Q: A proline set within a helix marks this site on the target, PTS sugar transporter subunit IIB from Naasia. The binder is a nanobody.

Target: MARVLIVCVAGVSGTFLARRIRALDAELQPVVVPLDSVPEEAAHCDAVLVAPQLAERLDSVRILVGEAPVGLLPPTAFGADGASAAVAQARELLAAASYRGTPIPETKE

Starting nanobody: QVQLQESGGGLVQAGGSLRLSCAASGSVSSIDAMGWYRQAPGKQREFVAISAPFLEKVAGSVKGRFTISRDNAKNTVYLQMNSLEPEDTAVYYCNVKKPGAQYWGQGTQVTVSA

Backbone model:
């Protein structure tokens, strides 16, 4: 199972999305957190999805997470059909990172 | 290329205090966050404290007992640990975060005896 943080404002809509994600993909374990809980929860996460309301805080989330892959959810992710897009994005992040200590190879030197 | 050196660990009786230090060297000019994590035997590494420009926080389990502080001129982060309990026994790791990267110290043992 892959642990996926969903970083939201005031968790209400994030809880609904997390329930939908679990229903669509049993291999994903979504956890809804506010930004200031990211340091505590990111130590054990495989990927991070940021709610669109926090788009301007994306760099802050990346700083707090360190190495786990981080993506920004589209505005539609919290709509009626948006959980499928969130699942697809989570799987893409997990596949690209080859999680378990593999560094993200995006150096430009 | 950030090198981290922790110090200040050791053996202490319950109720006692320790102060951990972690000095960063090397490519330190773009450090965003510094903090502490710990790992007890048989457990996953867990968050203890972080200092970043937009957030300073300690874990709920140590709130009121542990305080993080930072000297940016020395690129050094400190963890003041008061009212230590046997459950605080762990290897404590310094952690430094830069854009797109993080670095870990080698760890310092803290042992709290009853």
């Amino acid at each position: 199972m892959a642990r996926v943080l969903i970083v939201c404002v005031a968790g209400v809509s994030g809880t609904f999305l997390a329930r939908r994600i679990r229903a669509l993909d049993a291999e994903l374990q979504p956890v809804v957190v506010p930004l200031d809980s990211v340091p505590e929860e990111a130590a054990h996460c495989d990927a991070v999805l940021v709610a669109p309301q926090l788009a301007e805080r994306l760099d802050s989330v990346r700083i707090l997470v360190g190495e786990a892959p981080v993506g920004l959810l589209p505005p539609t992710a919290f709509g009626a059909d948006g959980a499928s897009a969130a699942v697809a994005q989570a799987r893409e992040l997990l596949a690209a990172a080859s999680y378990r200590g593999t560094p993200i190879p995006e150096t430009k030197e | 290329q950030v090198q981290l050196q922790e110090s200040g660990g050791g053996l202490v009786q319950a109720g006692g205090s320790l102060r951990l230090s972690c000095a960063a060297s090397g490519s330190v000019s773009s450090i965003d966050a510094m903090g502490w994590y710990r790992q007890a035997p048989g457990k996953q590494r867990e968050f203890v404290a972080i200092s970043a420009p937009f957030l300073e926080k300690v874990a709920g389990s140590v709130k009121g007992r542990f305080t993080i502080s930072r000297d940016n001129a020395k690129n050094t982060v400190y963890l003041q640990m008061n009212s230590l309990e046997p459950e605080d026994t762990a290897v404590y790791y310094c952690n430094v975060k830069k854009p797109g990267a993080q670095y870990w110290g080698q760890g310092t043992q803290v042992t709290v005896s009853a």

How should I read the results?

A: Every structure and binding effect here is computed, and none is measured. Numbering runs sequentially along each chain, without an antibody scheme. Each variant is compared with the working design, the best so far.

Q: What does L55->V do in the nanobody's CDR2?

A: It is predicted to be harmful. Leucine rests against the target's D36, P39 and L64, while the shorter valine only grazes L64. Binder K57 also loses its salt bridge to target E40.

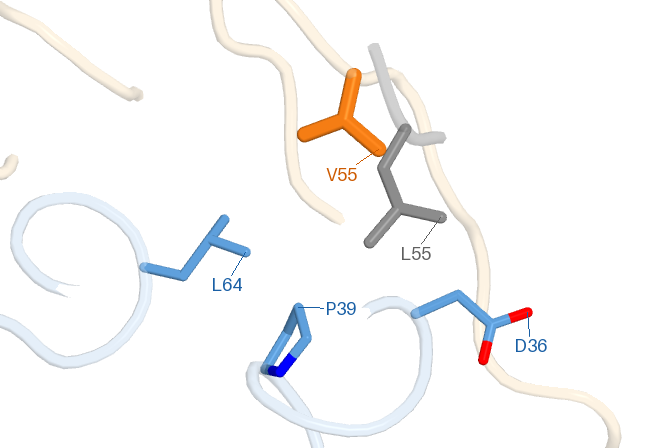
L55->V beside target D36, P39 and L64, with the old side chain gray, the new orange and target residues blue. Each close-up shows one of several predicted models, with close polar atoms joined by dashes; only those that persist from model to model count as bonds in the text.

Q: And D32->E in CDR1 with K98->R in CDR3?

A: The modelled interaction gets stronger, and this becomes the working design. Either acid touches target I63, and R98 just brushes target G66. Binder P99 now meets I63, while G100 and A101 hydrogen-bond to G66, backbone to backbone. A better-seated CDR3 may explain the gain, but neither mutation can be credited alone.

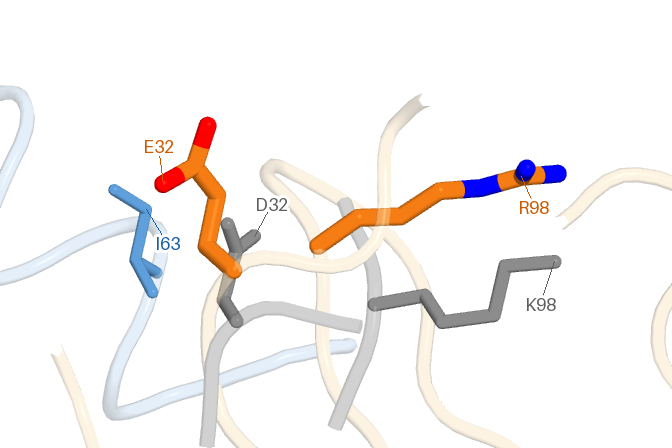
D32->E and K98->R with target I63.

Q: What about I31->K in CDR1?

A: It brings a predicted gain and is carried forward. Isoleucine had no steady contact, and lysine only skims target I63, so the effect may be indirect. Binder K97 reaches target G66 and P99 reaches target R62, although E32 leaves I63.

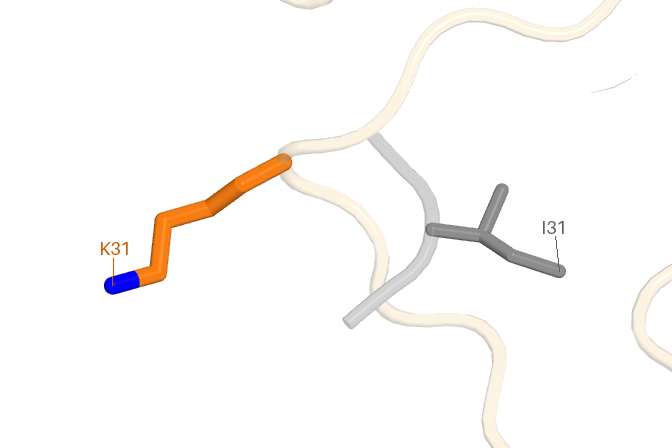
I31->K, with the old binder laid onto the new pose and no target residue close enough to draw.

Q: Does E32->D, restoring the original residue, matter?

A: It comes out ahead in the prediction and is kept. Neither acid holds a steady target contact here. Binder K97 adds contact with target V65, but the contacts do not explain why.

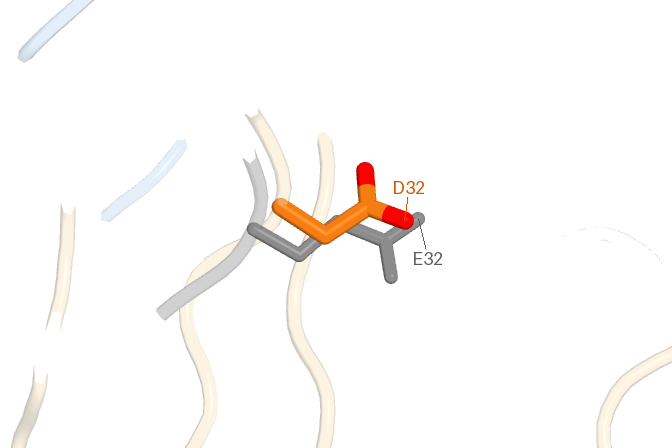
E32->D, with no target residue close enough to draw.

Q: How do P99->R and A101->G fare in CDR3?

A: The predicted effect is negative. Proline lay against the target's R62 and I63. Arginine gives up I63 and forms a salt bridge with target D59, but its charge sits near R62, which may repel it. G101 keeps the backbone bond, while binder K97 loses target V65 and G66.

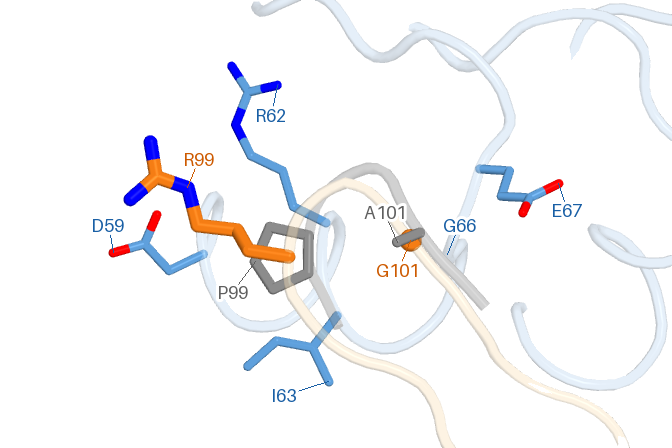
P99->R and A101->G with target D59, R62, I63, G66 and E67.

Q: And K97->T with A101->N, also in CDR3?

A: A large predicted loss follows. Lysine lay along the target's L64, V65 and G66, whereas the short threonine hydrogen-bonds to I63's backbone instead. N101 lacks alanine's backbone bond to G66, and binder Y37 loses its bond to the backbone of target P39. Either mutation could be responsible.

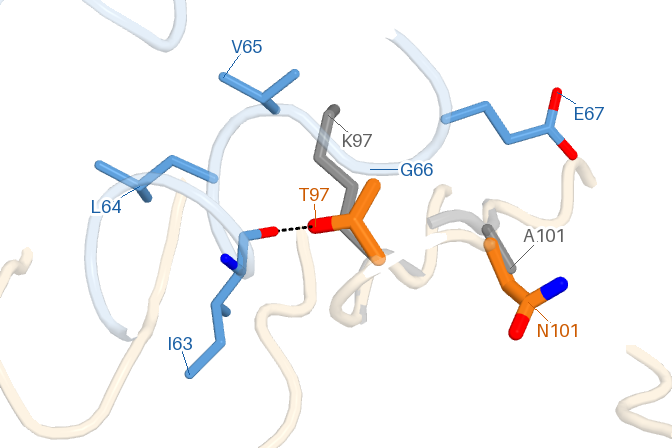
K97->T and A101->N with target I63 through E67.

Q: What happens with I50->M and F54->W in CDR2?

A: The modelled interaction gets weaker. Methionine adds target L64 to isoleucine's P39 contact, and tryptophan covers the same S60, I63 and L64 as phenylalanine. Binder K57 now touches P39 but loses its bonds to target D36 and E40, and Y37 loses its bond to P39. The added bulk may displace these polar partners.

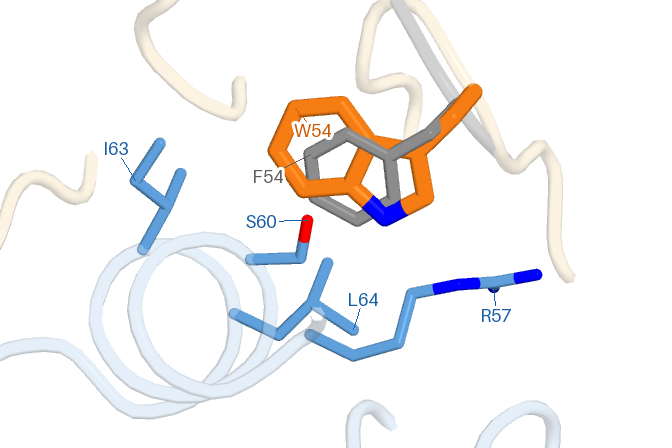
F54->W with target R57, S60, I63 and L64.

Q: What about A59->F in CDR2?

A: It is predicted to be very harmful. Alanine hardly reaches target E40, while the ring presses against P39 and E40, perhaps crowding them. Binder Y37's hydrogen bond, K57's salt bridge and K97's contact with target L64 all disappear.

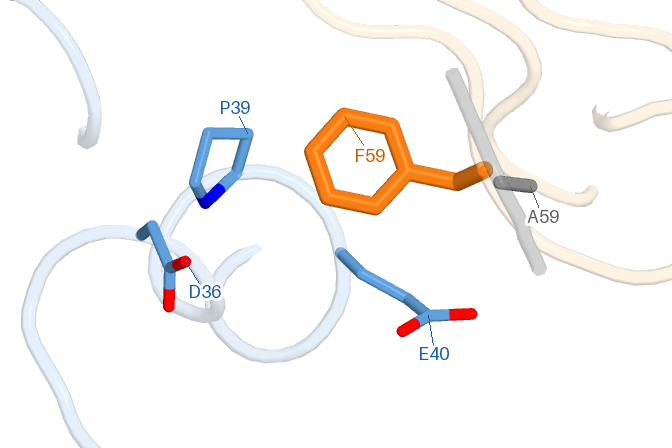
A59->F with target D36, P39 and E40.

Q: And A33->F in CDR1?

A: It comes out behind in the prediction. Alanine grazed target I63. The ring lies against S60, I63 and L64, apparently competing with binder F54, which leaves I63 and touches target R57. The pose shifts, and although binder K57 gains a salt bridge to target D36, Y37 and R45 lose their hydrogen bonds to target P39 and H44.

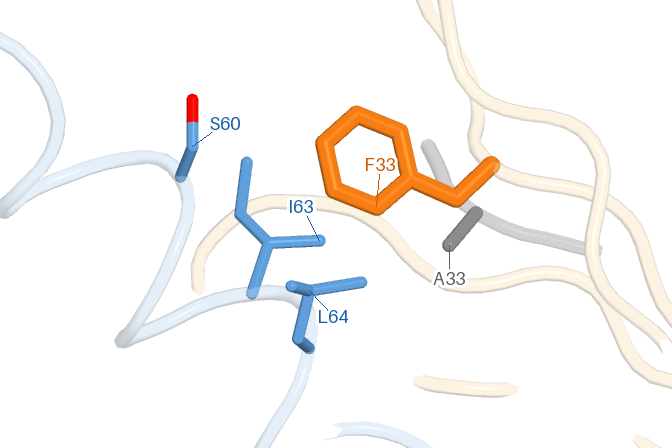
A33->F with target S60, I63 and L64.

Q: How does L55->I with A101->I compare?

A: The pair gives a predicted loss. I55 keeps target D36 and L64 but misses P39, and binder K57's salt bridge goes, as it did with valine. I101 retains the backbone bond to target G66. Branching close to the backbone may suit position 55 poorly, though this pair cannot establish that.

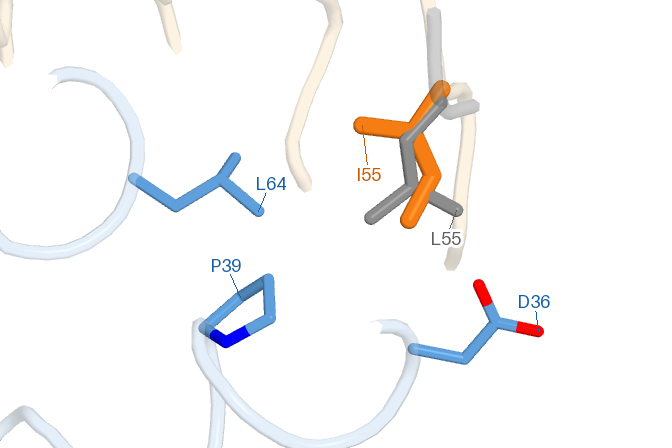
L55->I with target D36, P39 and L64.

Q: What do A33->G and R98->K do together?

A: Their predicted effect is negative. Before and after, position 33 lightly touches target I63, and position 98 skims R62, I63 and G66. The losses lie elsewhere: binder K57's salt bridge and K97's contacts with target V65 and G66. Altered loop support is plausible, but the cause is unresolved.

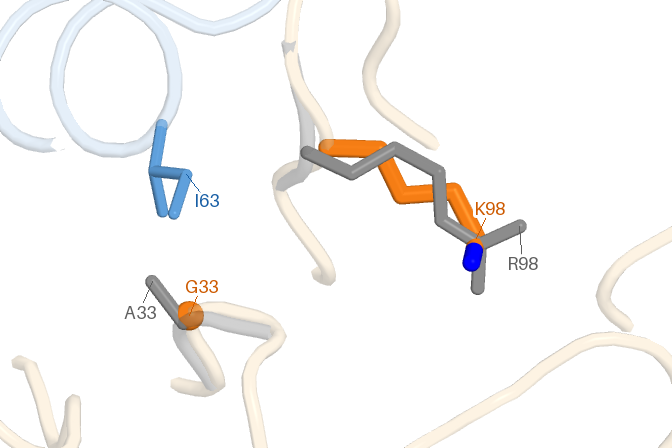
R98->K and A33->G with target I63.

Q: And L55->P?

A: The modelled interaction gets much weaker. Proline keeps none of leucine's contacts with target D36, P39 and L64, and neighbouring binder F54 loses target I63. Its compact, backbone-constraining ring probably both vacates the patch and reshapes CDR2.

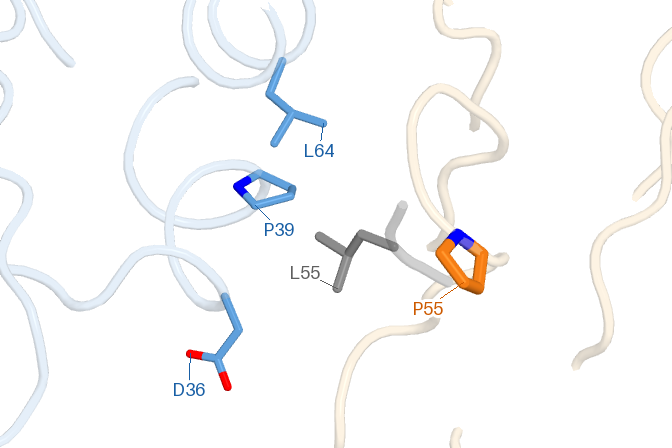
L55->P with target D36, P39 and L64.

Q: What about K97->F?

A: It falls far behind in the prediction. The ring keeps target V65 and G66 but loses L64. Binder F54 picks up target L35, while A101 loses its backbone bond to G66. A rigid ring may fit poorly where lysine's slender chain can bend.

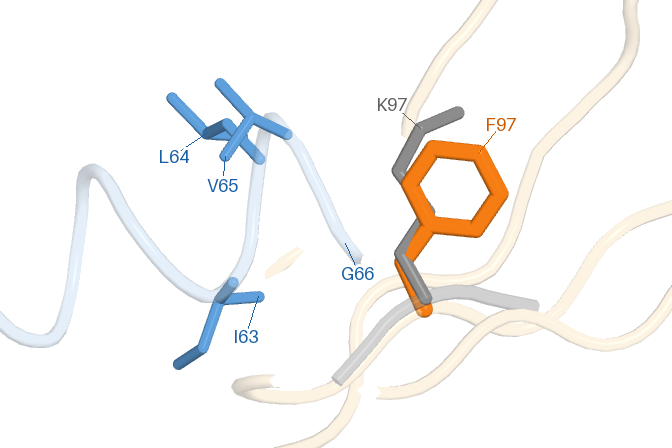
K97->F with target I63 through G66.

Q: How does L55->F fare?

A: It is predicted to be harmless, with no clear gain, so leucine stays. Phenylalanine preserves the contacts with target D36, P39 and L64 and adds L35. Spanning this patch seems to matter more than extending beyond it.

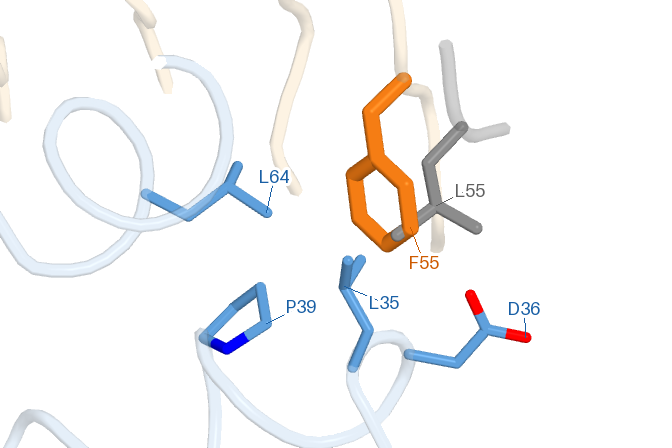
L55->F with target L35, D36, P39 and L64.

Q: And P99->A?

A: The predicted effect is neutral, and proline stays. Alanine keeps target R62 but loses I63, suggesting that neither the ring nor that contact is essential.

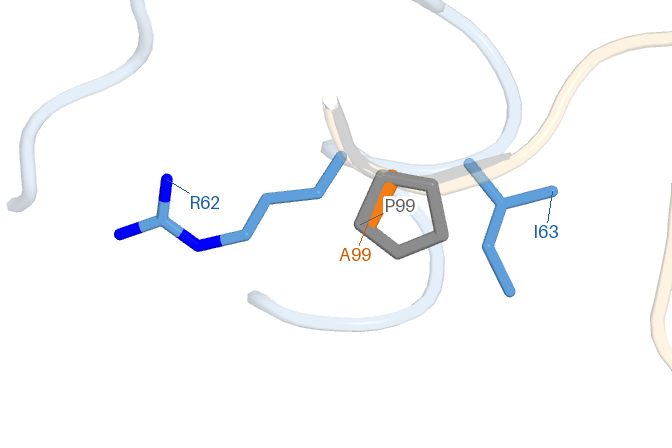
P99->A with target R62 and I63.

Q: What comes of G100->N with A101->M in CDR3?

A: They are predicted to be harmful. Both positions keep their backbone bonds to target G66, so the contacts do not explain it. Replacing glycine might strain the loop, but the two mutations cannot be separated.

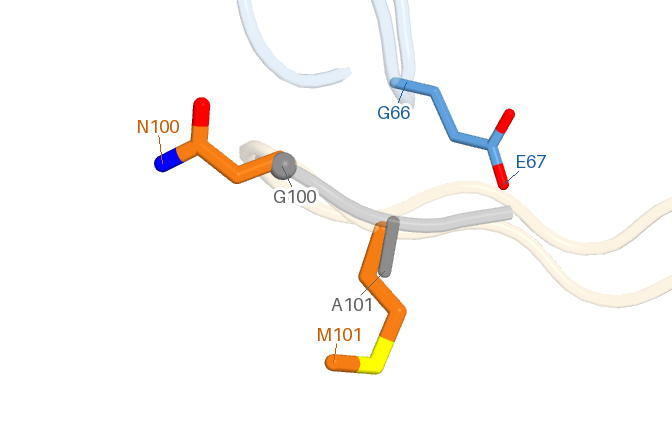
G100->N and A101->M with target G66 and E67.

Q: And K97->I?

A: The predicted loss is large. Where lysine lay snugly along target L64, V65 and G66, isoleucine only brushes that stretch and I63. Binder Y37 and A101 lose their hydrogen bonds, and Q102 leaves target E67. A shorter, branched hydrophobic chain apparently cannot replace lysine's reach.

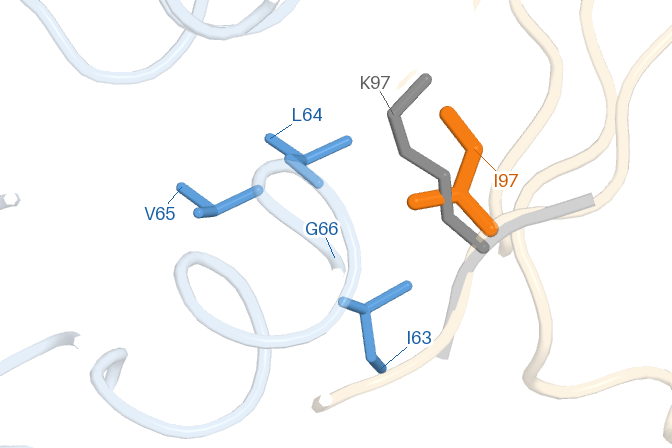
K97->I with target I63 through G66.

Q: Which design is best overall?

A: The working design carrying I31->K and K98->R, with D32 restored. It comes out far ahead of the start in the prediction, with a confidently modelled interface.

Final nanobody: QVQLQESGGGLVQAGGSLRLSCAASGSVSSKDAMGWYRQAPGKQREFVAISAPFLEKVAGSVKGRFTISRDNAKNTVYLQMNSLEPEDTAVYYCNVKRPGAQYWGQGTQVTVSA

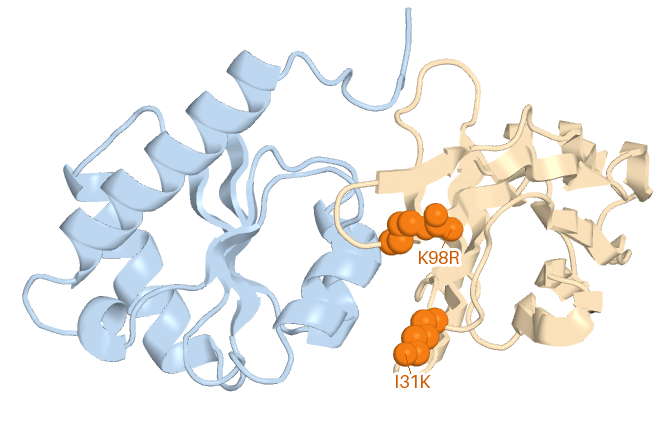
The final complex, with the target pale blue, the binder pale orange and side chains that differ from the start as orange spheres.

Q: What does this target want from a binder?

A: The predictions favor hydrophobic cover over the target's P39, I63 and L64, supplied by binder F47, I50, F54 and L55, with leucine or phenylalanine at 55. They favor long, flexible K97 along target L64 through G66, and a CDR3 whose backbone at G100 and A101 bonds to G66. Position 99 accepts proline or alanine.

Polar contacts complete the modelled interface: binder K57 with target D36 and E40, Y37 with P39's backbone, and R45's backbone with H44. K31 and R98 belong to the favored design despite making little direct contact.

The predictions argue against valine or proline at 55, a ring or short branched chain at 97, and phenylalanine in place of the small alanines at 33 and 59. Added contacts tend to bring no predicted gain when existing hydrogen bonds and salt bridges are lost in exchange.